Antibody Fv variants against the enamine deaminase RidA

Target, RidA (YjgF/YER057c/UK114 family) from Actinomycetes: MTRKIVLGGILEQFERAFANVHATLEHAGGKPTDLVDVTSYLTDIDDYQRNGKAIGQKWREMAGTEYPAMAGIGVTQLWQPEALIEIQGVAYLGDE

Starting Fv, with heavy (HC) and light (LC) chains each numbered sequentially: VH: QVQLQESGPGLVAPSQSLSITCTVSGFSLTRYTVNWVRQPPGKGLEWLGMIFVFGKTSYNSALKSRLSISKDNSKSQVFLKMNSLHTDDTARYYCARVRHLSFDYWGQGTTVTVSS VL: DIVLTQSPASLSASVGETVTITCRASGNVGDDLAWYQQKQGKSPQLLVYYADNLADGVPSRFSGSGSGTQYSLKINSLQPDDFGSYYCQHYGNNVYTFGGGTKLEIK

Backbone model:
């Protein structure tokens, strides 16, 4: 199934990708504090870094200052050709 | 069209609890952080607390022991609860949306009077 | 915790004058400072975000400036519609703080 992504620059794509990690976590019954690792996959690390202040402001706006640090990894291409960023999280959901 | 609207009890007795609901439209609580602010009659603005997109909360440290903020994303509602009311809690209560780390849209506010 | 001190607490000015309202922070707040206008009986409205960016629909006679611990809101060519109260606001460490407010009265 082909899914059309929202057109936009790195900041708009970051916002959507960041929200999607938590939507998935919430659907699985998790809480923000269950998140132990976050990785960003980027097609243009320089573009991400040029927008670092704005991305940091959006991060603080959405999640505050105590969110797990996010590592960035450069890739040549993402699954959807228009995508600039993908964010994946690892969560630990306890038995209780 | 972005809107926020507060709904509360109007009159509440001291020592009881206050519950106010902020109903939002034109945006999603999965994308925007919402804050609560109050204003006693003739006085300035006092920040009460916020709920982040992902459900974490932060509160005014002076009021933290009495405050609870929660939300229901599917109902587009944010909830404020304040326990152990005093007459000093009489104020107009607002909810507001965050953008650019500032409050770009506010509700009209709802007046709560704490009186015997 | 950052404390914001606004001055003056109130002022009167004539239509057409230029006024400046100041906000002093107890510590460095960087760009994380906003200004709001509140007219009598109305909700506050955002004027300035990130210290010097005008919000959509705000007339260009309003401007914000400052850095570090000293911030100002300037209103050129006062109009009758500009009277009301003005508040500065800071965000840091997951906490919002408002200044005490400045009441602007038109002579």
């Amino acid at each position: 199934m082909t899914r059309k992504i929202v057109l936009g620059g790195i900041l708009e794509q970051f916002e959507r990708a960041f929200a999607n990690v938590h939507a998935t976590l919430e659907h699985a019954g998790g809480k923000p504090t269950d998140l132990v690792d976050v990785t960003s996959y980027l097609t243009d690390i320089d573009d991400y870094q040029r927008n670092g202040k704005a991305i940091g402001q959006k991060w603080r706006e959405m999640a505050g200052t105590e969110y797990p640090a996010m590592a960035g990894i450069g890739v040549t291409q993402l699954w959807q050709p228009e995508a600039l960023i993908e964010i994946q999280g690892v969560a630990y959901l306890g038995d209780e | 069209q972005v809107q926020l609207q507060e709904s509360g009890p109007g009159l509440v007795a001291p020592s009881q609890s206050l519950s106010i609901t902020c109903t939002v439209s034109g945006f999603s609580l999965t994308r925007y952080t919402v804050n609560w602010v109050r204003q006693p009659p003739g006085k300035g603005l006092e920040w009460l607390g916020m709920i982040f997109v992902f459900g974490k909360t932060s509160y005014n440290s002076a009021l933290k022991s009495r405050l609870s903020i929660s939300k229901d994303n599917s109902k587009s509602q944010v909830f404020l609860k304040m326990n152990s009311l005093h007459t000093d809690d009489t104020a107009r209560y607002y909810c507001a949306r965050v953008r650019h780390l500032s409050f770009d849209y506010w509700g009209q506010g709802t007046t709560v009077t704490v009186s015997s | 915790d950052i404390v914001l001190t606004q001055s003056p607490a109130s002022l009167s000015a004539s239509v057409g004058e230029t006024v400046t309202i100041t906000c002093r922070a107890s510590g460095n707040v960087g760009d994380d400072l906003a200004w709001y206008q509140q007219k009598q009986g109305k909700s506050p409205q955002l004027l300035v975000y990130y210290a010097d960016n005008l919000a959509d629909g705000v007339p260009s006679r309003f401007s914000g400036s400052g850095s570090g611990t000293q911030y100002s809101l300037k209103i050129n060519s006062l109009q009758p519609d500009d009277f009301g109260s003005y508040y500065c606001q800071h965000y840091g460490n997951n906490v919002y703080t408002f200044g005490g407010g400045t009441k602007l009265e038109i002579k």

All structures and changes in binding described here were predicted, not measured.

Variant 1. HC Arg99→Lys changed a CDR-H3 residue that only grazed target Glu61. Predicted binding was essentially unchanged, and the parent sequence stayed. Lysine kept both the positive charge and the marginal contact.

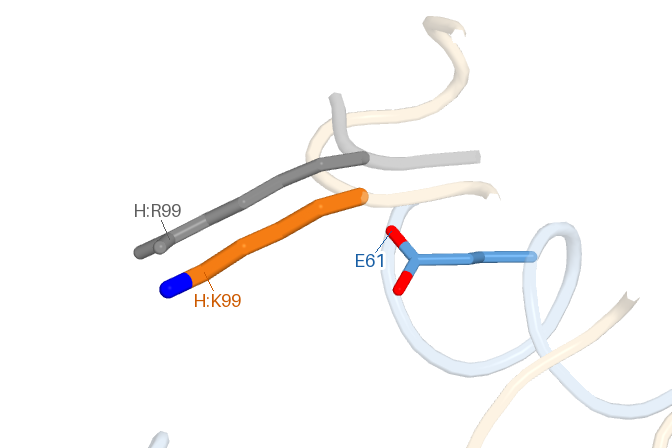
HC Arg99→Lys near target Glu61, with the old side chain gray, the new one orange and target residues blue. These views use one predicted model apiece and draw its polar contacts as dashes; the text follows the consensus of the predictions, so the two can differ.

Variant 2. HC Phe52→Glu/His100→Tyr replaced a CDR-H2 ring lying against target Met62, Ala63 and Gly64, and a CDR-H3 residue whose backbone hydrogen-bonded to target Glu61. The pair was predicted to weaken binding greatly and was dropped. No reliable pose emerged. A carboxylate may be poorly tolerated so near Glu61, though the tyrosine could also be responsible.

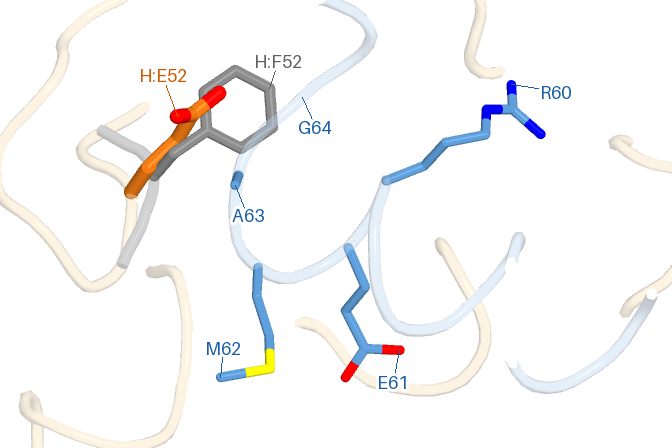
HC Phe52→Glu beside target residues Arg60 to Gly64.

Variant 3. HC Thr33→Arg/Val98→Gly altered two neighbours of target Glu61: the CDR-H1 threonine hydrogen-bonded to its backbone, and the CDR-H3 valine packed against it. Predicted binding weakened sharply, so neither was kept. The pose was uncertain; arginine may have been too bulky, or glycine may have loosened the loop.

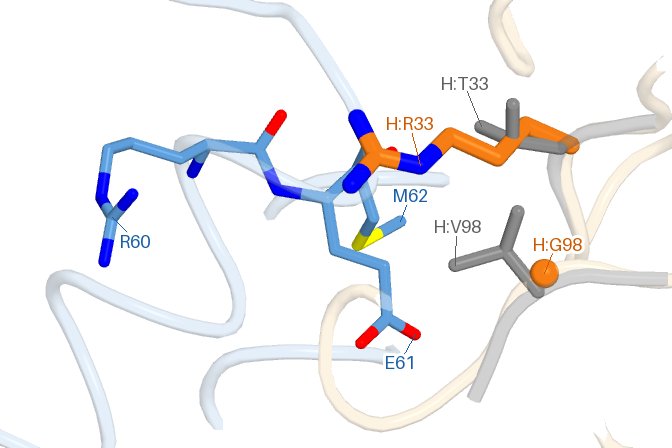
HC Thr33→Arg/Val98→Gly laid onto the parent's pose, with target Arg60, Glu61 and Met62.

Variant 4. LC Asp32→Glu/Asn94→Asp changed a CDR-L1 salt-bridge partner of target Arg60 and a CDR-L3 residue that touched target Gly64 and hydrogen-bonded to the Thr65 backbone. This was predicted to strengthen binding and became the parent sequence. The longer LC Glu32 kept the bridge and also reached target Gln57, while LC Asp94 added packing and further hydrogen bonding with Thr65. Either could have supplied the gain.

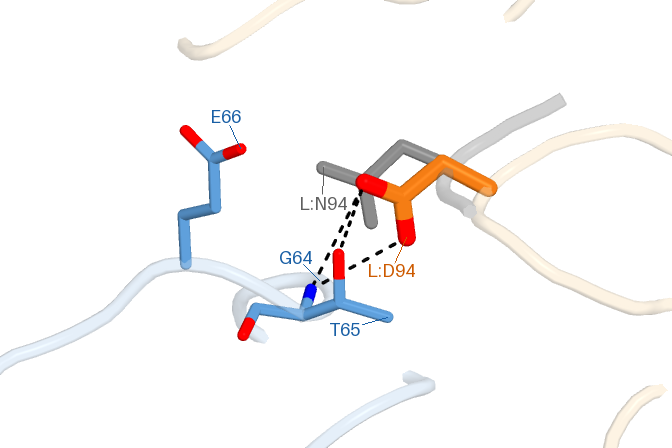
LC Asn94→Asp beside target Gly64, Thr65 and Glu66.

Variant 5. LC Tyr91→Gly/Asn93→Asp involved CDR-L3 residues that brushed target Arg60 and Thr65, respectively. With predicted binding about the same, the parent sequence stood. LC Gly91 made no lasting contact and LC Asp93 remained marginal. The LC Gly92 backbone gained a hydrogen bond to Arg60 while HC Thr33 lost its bond to target Glu61, perhaps an even trade.

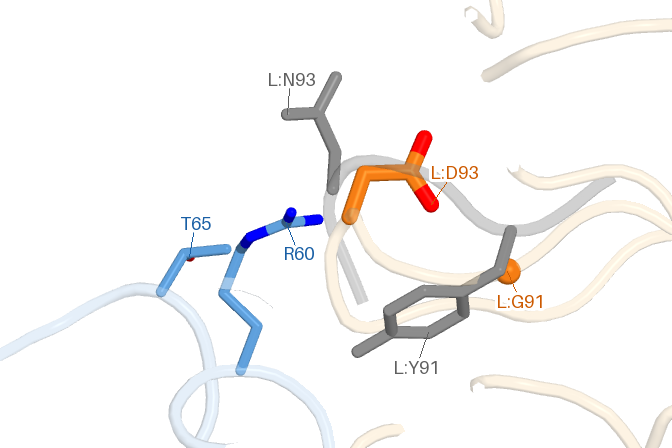
LC Tyr91→Gly/Asn93→Asp near target Arg60 and Thr65.

Variant 6. HC Arg31→Lys/LC Asp94→Gly replaced a CDR-H1 arginine, salt-bridged to target Glu15 but close to the like-charged Arg16, and the aspartate bonded to target Thr65. The variant was predicted to weaken binding and was set aside. Lysine rested on target Ala19 without the bridge, and glycine made no stable contact, so two polar anchors disappeared together.

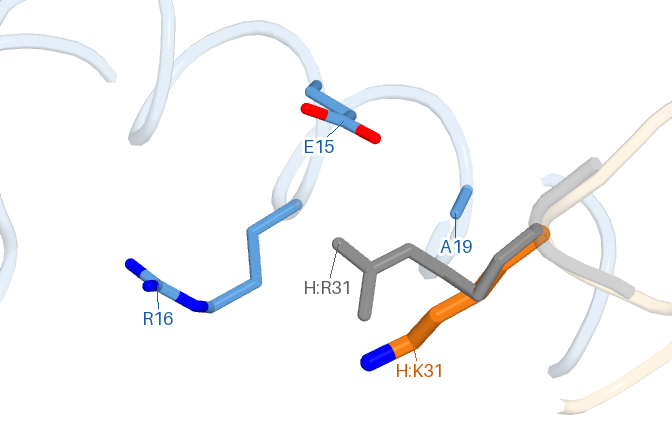
HC Arg31→Lys among target Glu15, Arg16 and Ala19.

Variant 7. HC Phe52→Arg/LC Glu32→Phe exchanged the ring against target Met62 to Gly64 and the carboxylate holding target Gln57 and Arg60. A large predicted weakening of binding ruled the pair out. No dependable pose was found. Phenylalanine cannot form the salt bridge, and the new arginine may have been repelled by Arg60.

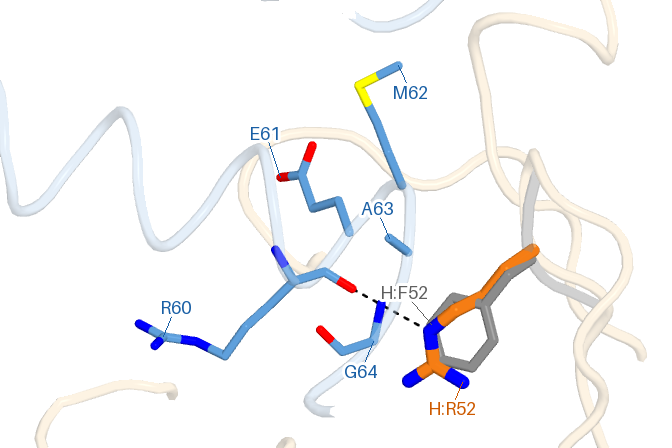
HC Phe52→Arg beside target residues Arg60 to Gly64.

Variant 8. HC Arg31→Gly/Leu101→Tyr changed the partner of target Glu15 and a CDR-H3 leucine that packed on target Gln57 and Glu61, bonding to the latter through its backbone. Binding was predicted to weaken severely, and the parent sequence remained. Without a trustworthy pose, loss of the salt bridge and crowding by tyrosine were both plausible causes.

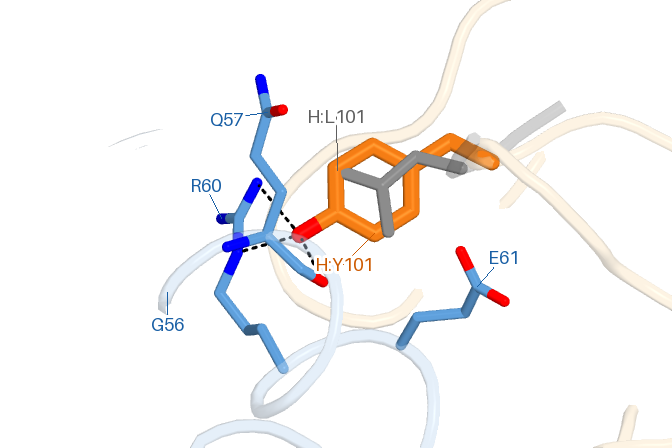
HC Leu101→Tyr near target Gln57, Arg60 and Glu61.

Variant 9. HC Phe52→His put a smaller, polar ring in place of the one against target Met62, Ala63 and Gly64. It made little difference to predicted binding and was not adopted. Histidine preserved that packing and hydrogen-bonded to the target Glu61 backbone, but HC Arg31 lost its bridge to target Glu15, possibly cancelling the benefit.

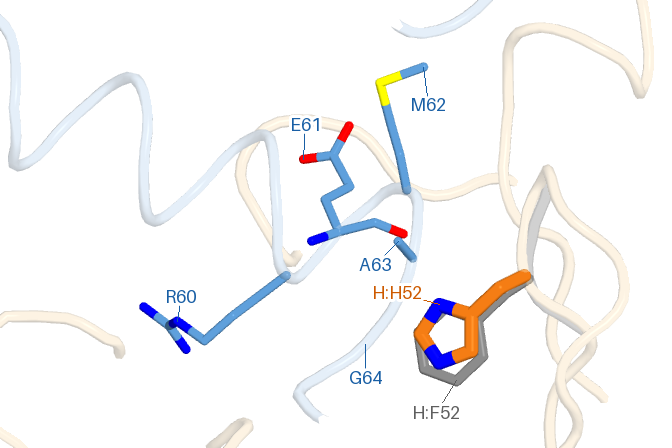
HC Phe52→His beside target residues Arg60 to Gly64.

Variant 10. LC Asp94→Tyr replaced the residue that packed on target Gly64 and Thr65 and hydrogen-bonded to the latter. It was predicted to weaken binding and was discarded. Tyrosine made the same kinds of contact, so the contacts did not explain the loss.

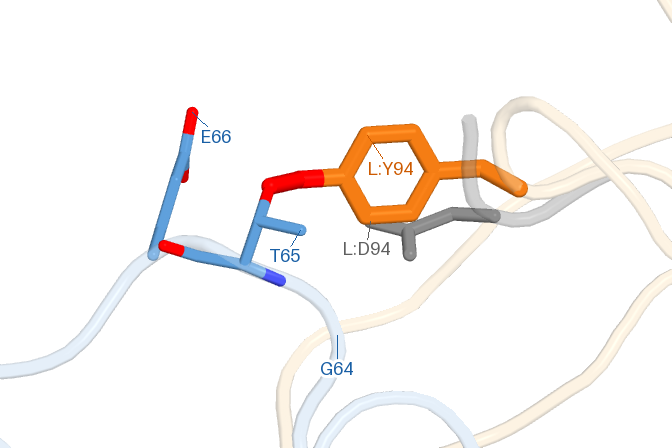
LC Asp94→Tyr beside target Gly64, Thr65 and Glu66.

Variant 11. HC Val98→Ser/LC Tyr50→Asp altered the valine against target Glu61 and a CDR-L2 tyrosine resting on target Gln57. Predicted binding strengthened, making this the parent sequence. Serine scarcely reached Glu61, whereas aspartate formed a salt bridge with target Lys53 and a hydrogen bond to Gln57. CDR-H2 also shifted, with the HC Val53 backbone pairing with Glu61 instead of target Met62. Better charge matching, room for that shift, or both may have helped.

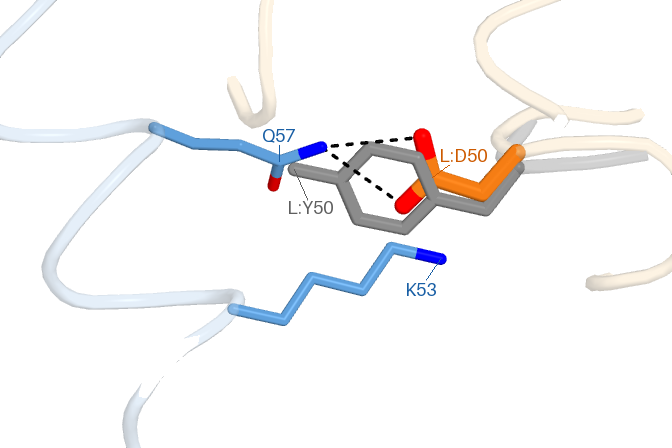
LC Tyr50→Asp with target Lys53 and Gln57, the old binder laid onto the new pose.

Variant 12. HC Arg31→Lys/Leu101→Asp changed the arginine bridging to target Glu15 and the leucine packed against target Gln57, Arg60 and Glu61. Together they were predicted to weaken binding drastically and were rejected. The complex could not be modelled with confidence. Aspartate would trade nonpolar packing for a negative charge beside Glu61, although the lysine's share was unresolved.

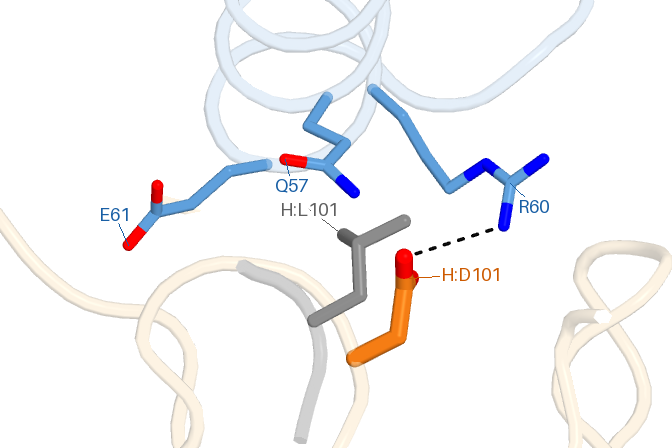
HC Leu101→Asp near target Gln57, Arg60 and Glu61.

Variant 13. LC Asp50→Tyr/Asp94→Glu restored the original tyrosine at the position engaging target Lys53 and Gln57, and lengthened the side chain on target Gly64 and Thr65. Weaker binding was predicted, so both aspartates stayed. Glutamate kept the existing contacts. Tyrosine held Gln57 but lost Lys53, and CDR-H2 slid back toward target Met62, suggesting that LC Asp50 supported the shifted pose.

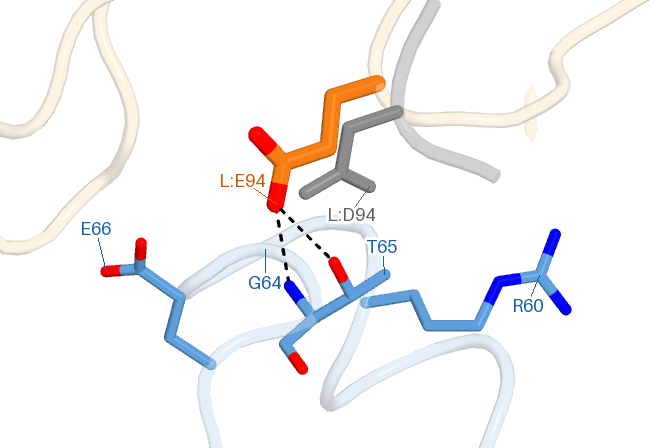
LC Asp94→Glu near target Arg60, Gly64, Thr65 and Glu66.

Variant 14. HC His100→Leu replaced a residue whose only clear contact was a hydrogen bond from its backbone to target Glu61. This single mutation was predicted to strengthen binding and entered the parent sequence. Leucine retained that bond and added packing on target Gln57 and Lys58, probably because its nonpolar branch suited the aliphatic stems of those polar side chains.

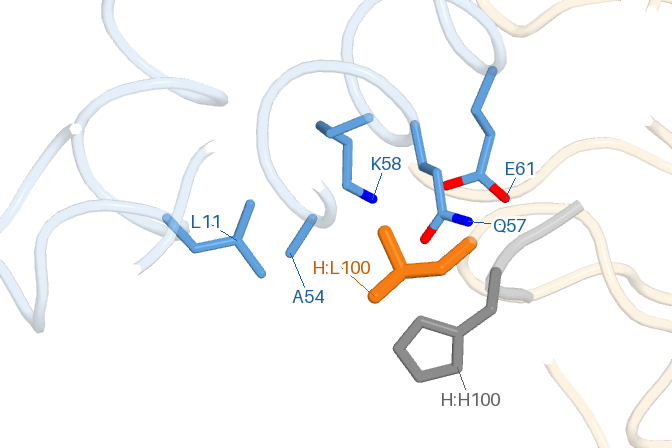
HC His100→Leu among target Leu11, Ala54, Gln57, Lys58 and Glu61.

Variant 15. HC Ser98→Val/Arg99→Lys changed two residues that only skimmed target Glu61. Predicted binding weakened greatly, and neither was carried forward. Valine packed on Glu61 again, but HC Val53 lost its backbone bond to that residue and HC Leu100 lost contact with target Gln57. Because the lysine had been neutral in an earlier background, valine's bulk was the likelier cause.

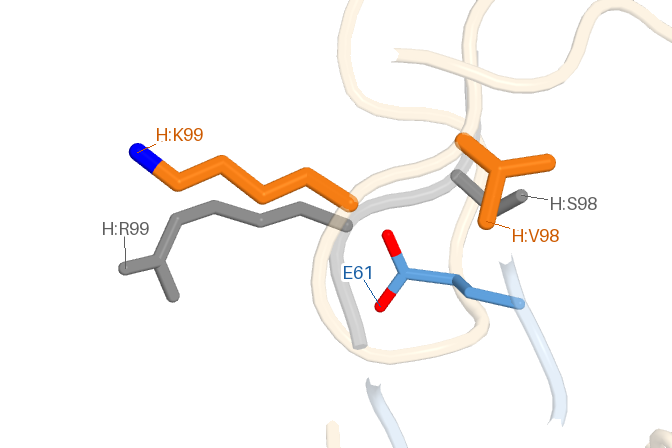
HC Ser98→Val/Arg99→Lys beside target Glu61.

Variant 16. HC Thr33→Gly/Phe52→His replaced a threonine packed on target Glu61 and the ring now against target Arg60, Glu61 and Gly64. The combination was predicted to strengthen binding and was kept. Glycine hardly touched Glu61, while histidine hydrogen-bonded to the Arg60 and Glu61 backbone. HC Ser98 and the HC Arg99 backbone gained bonds to Glu61, though LC Asp94 lost its bond to the target Thr65 backbone. Histidine alone had been neutral earlier, so it may have needed the space left by glycine or the intervening mutations.

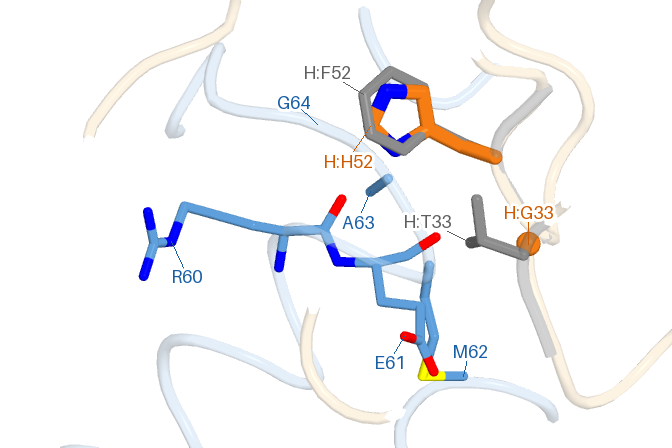
HC Thr33→Gly/Phe52→His around target residues Arg60 to Gly64.

Variant 16 was the best design overall, with a confidently modelled interface and much stronger predicted binding than the start. It carried HC Thr33→Gly/Phe52→His/Val98→Ser/His100→Leu and LC Asp32→Glu/Tyr50→Asp/Asn94→Asp.

Final sequence: VH: QVQLQESGPGLVAPSQSLSITCTVSGFSLTRYGVNWVRQPPGKGLEWLGMIHVFGKTSYNSALKSRLSISKDNSKSQVFLKMNSLHTDDTARYYCARSRLLSFDYWGQGTTVTVSS VL: DIVLTQSPASLSASVGETVTITCRASGNVGDELAWYQQKQGKSPQLLVYDADNLADGVPSRFSGSGSGTQYSLKINSLQPDDFGSYYCQHYGNDVYTFGGGTKLEIK

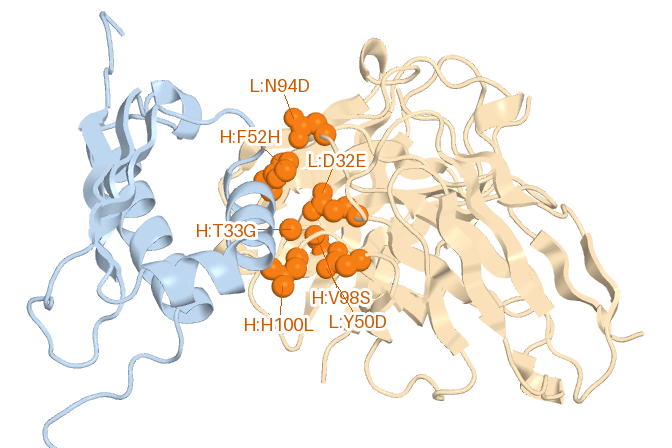
The final complex, with the target pale blue, the binder pale orange and side chains that differ from the start as orange spheres.

The predictions favored a binder built around target Glu61, with hydrogen bonds from HC Ser98 and the backbone of HC residues 99 to 101. Small residues at HC 33 and 98 accompanied this fit, and HC His52 and Val53 engaged the target backbone. Nonpolar packing came from leucines at HC 100 and 101, against the Gln57 to Glu61 stretch of target helix, and from HC Phe54, never varied, against target Phe18, Ala19, His22, Pro32, Met62 and Ala63.

Around this core, the favored side chains were polar and complementary: LC Glu32 for target Arg60 and Gln57, LC Asp50 for target Lys53 and Gln57, LC Asp94 for target Thr65, and HC Arg31 for target Glu15. The predictions argued against tyrosine at LC 94. Less certainly, since these came as paired mutations, they disfavored glutamate or arginine at HC 52, arginine at HC 33, a return to valine at HC 98, and replacing HC Arg31, HC Leu101 or the LC carboxylates at 32, 50 and 94.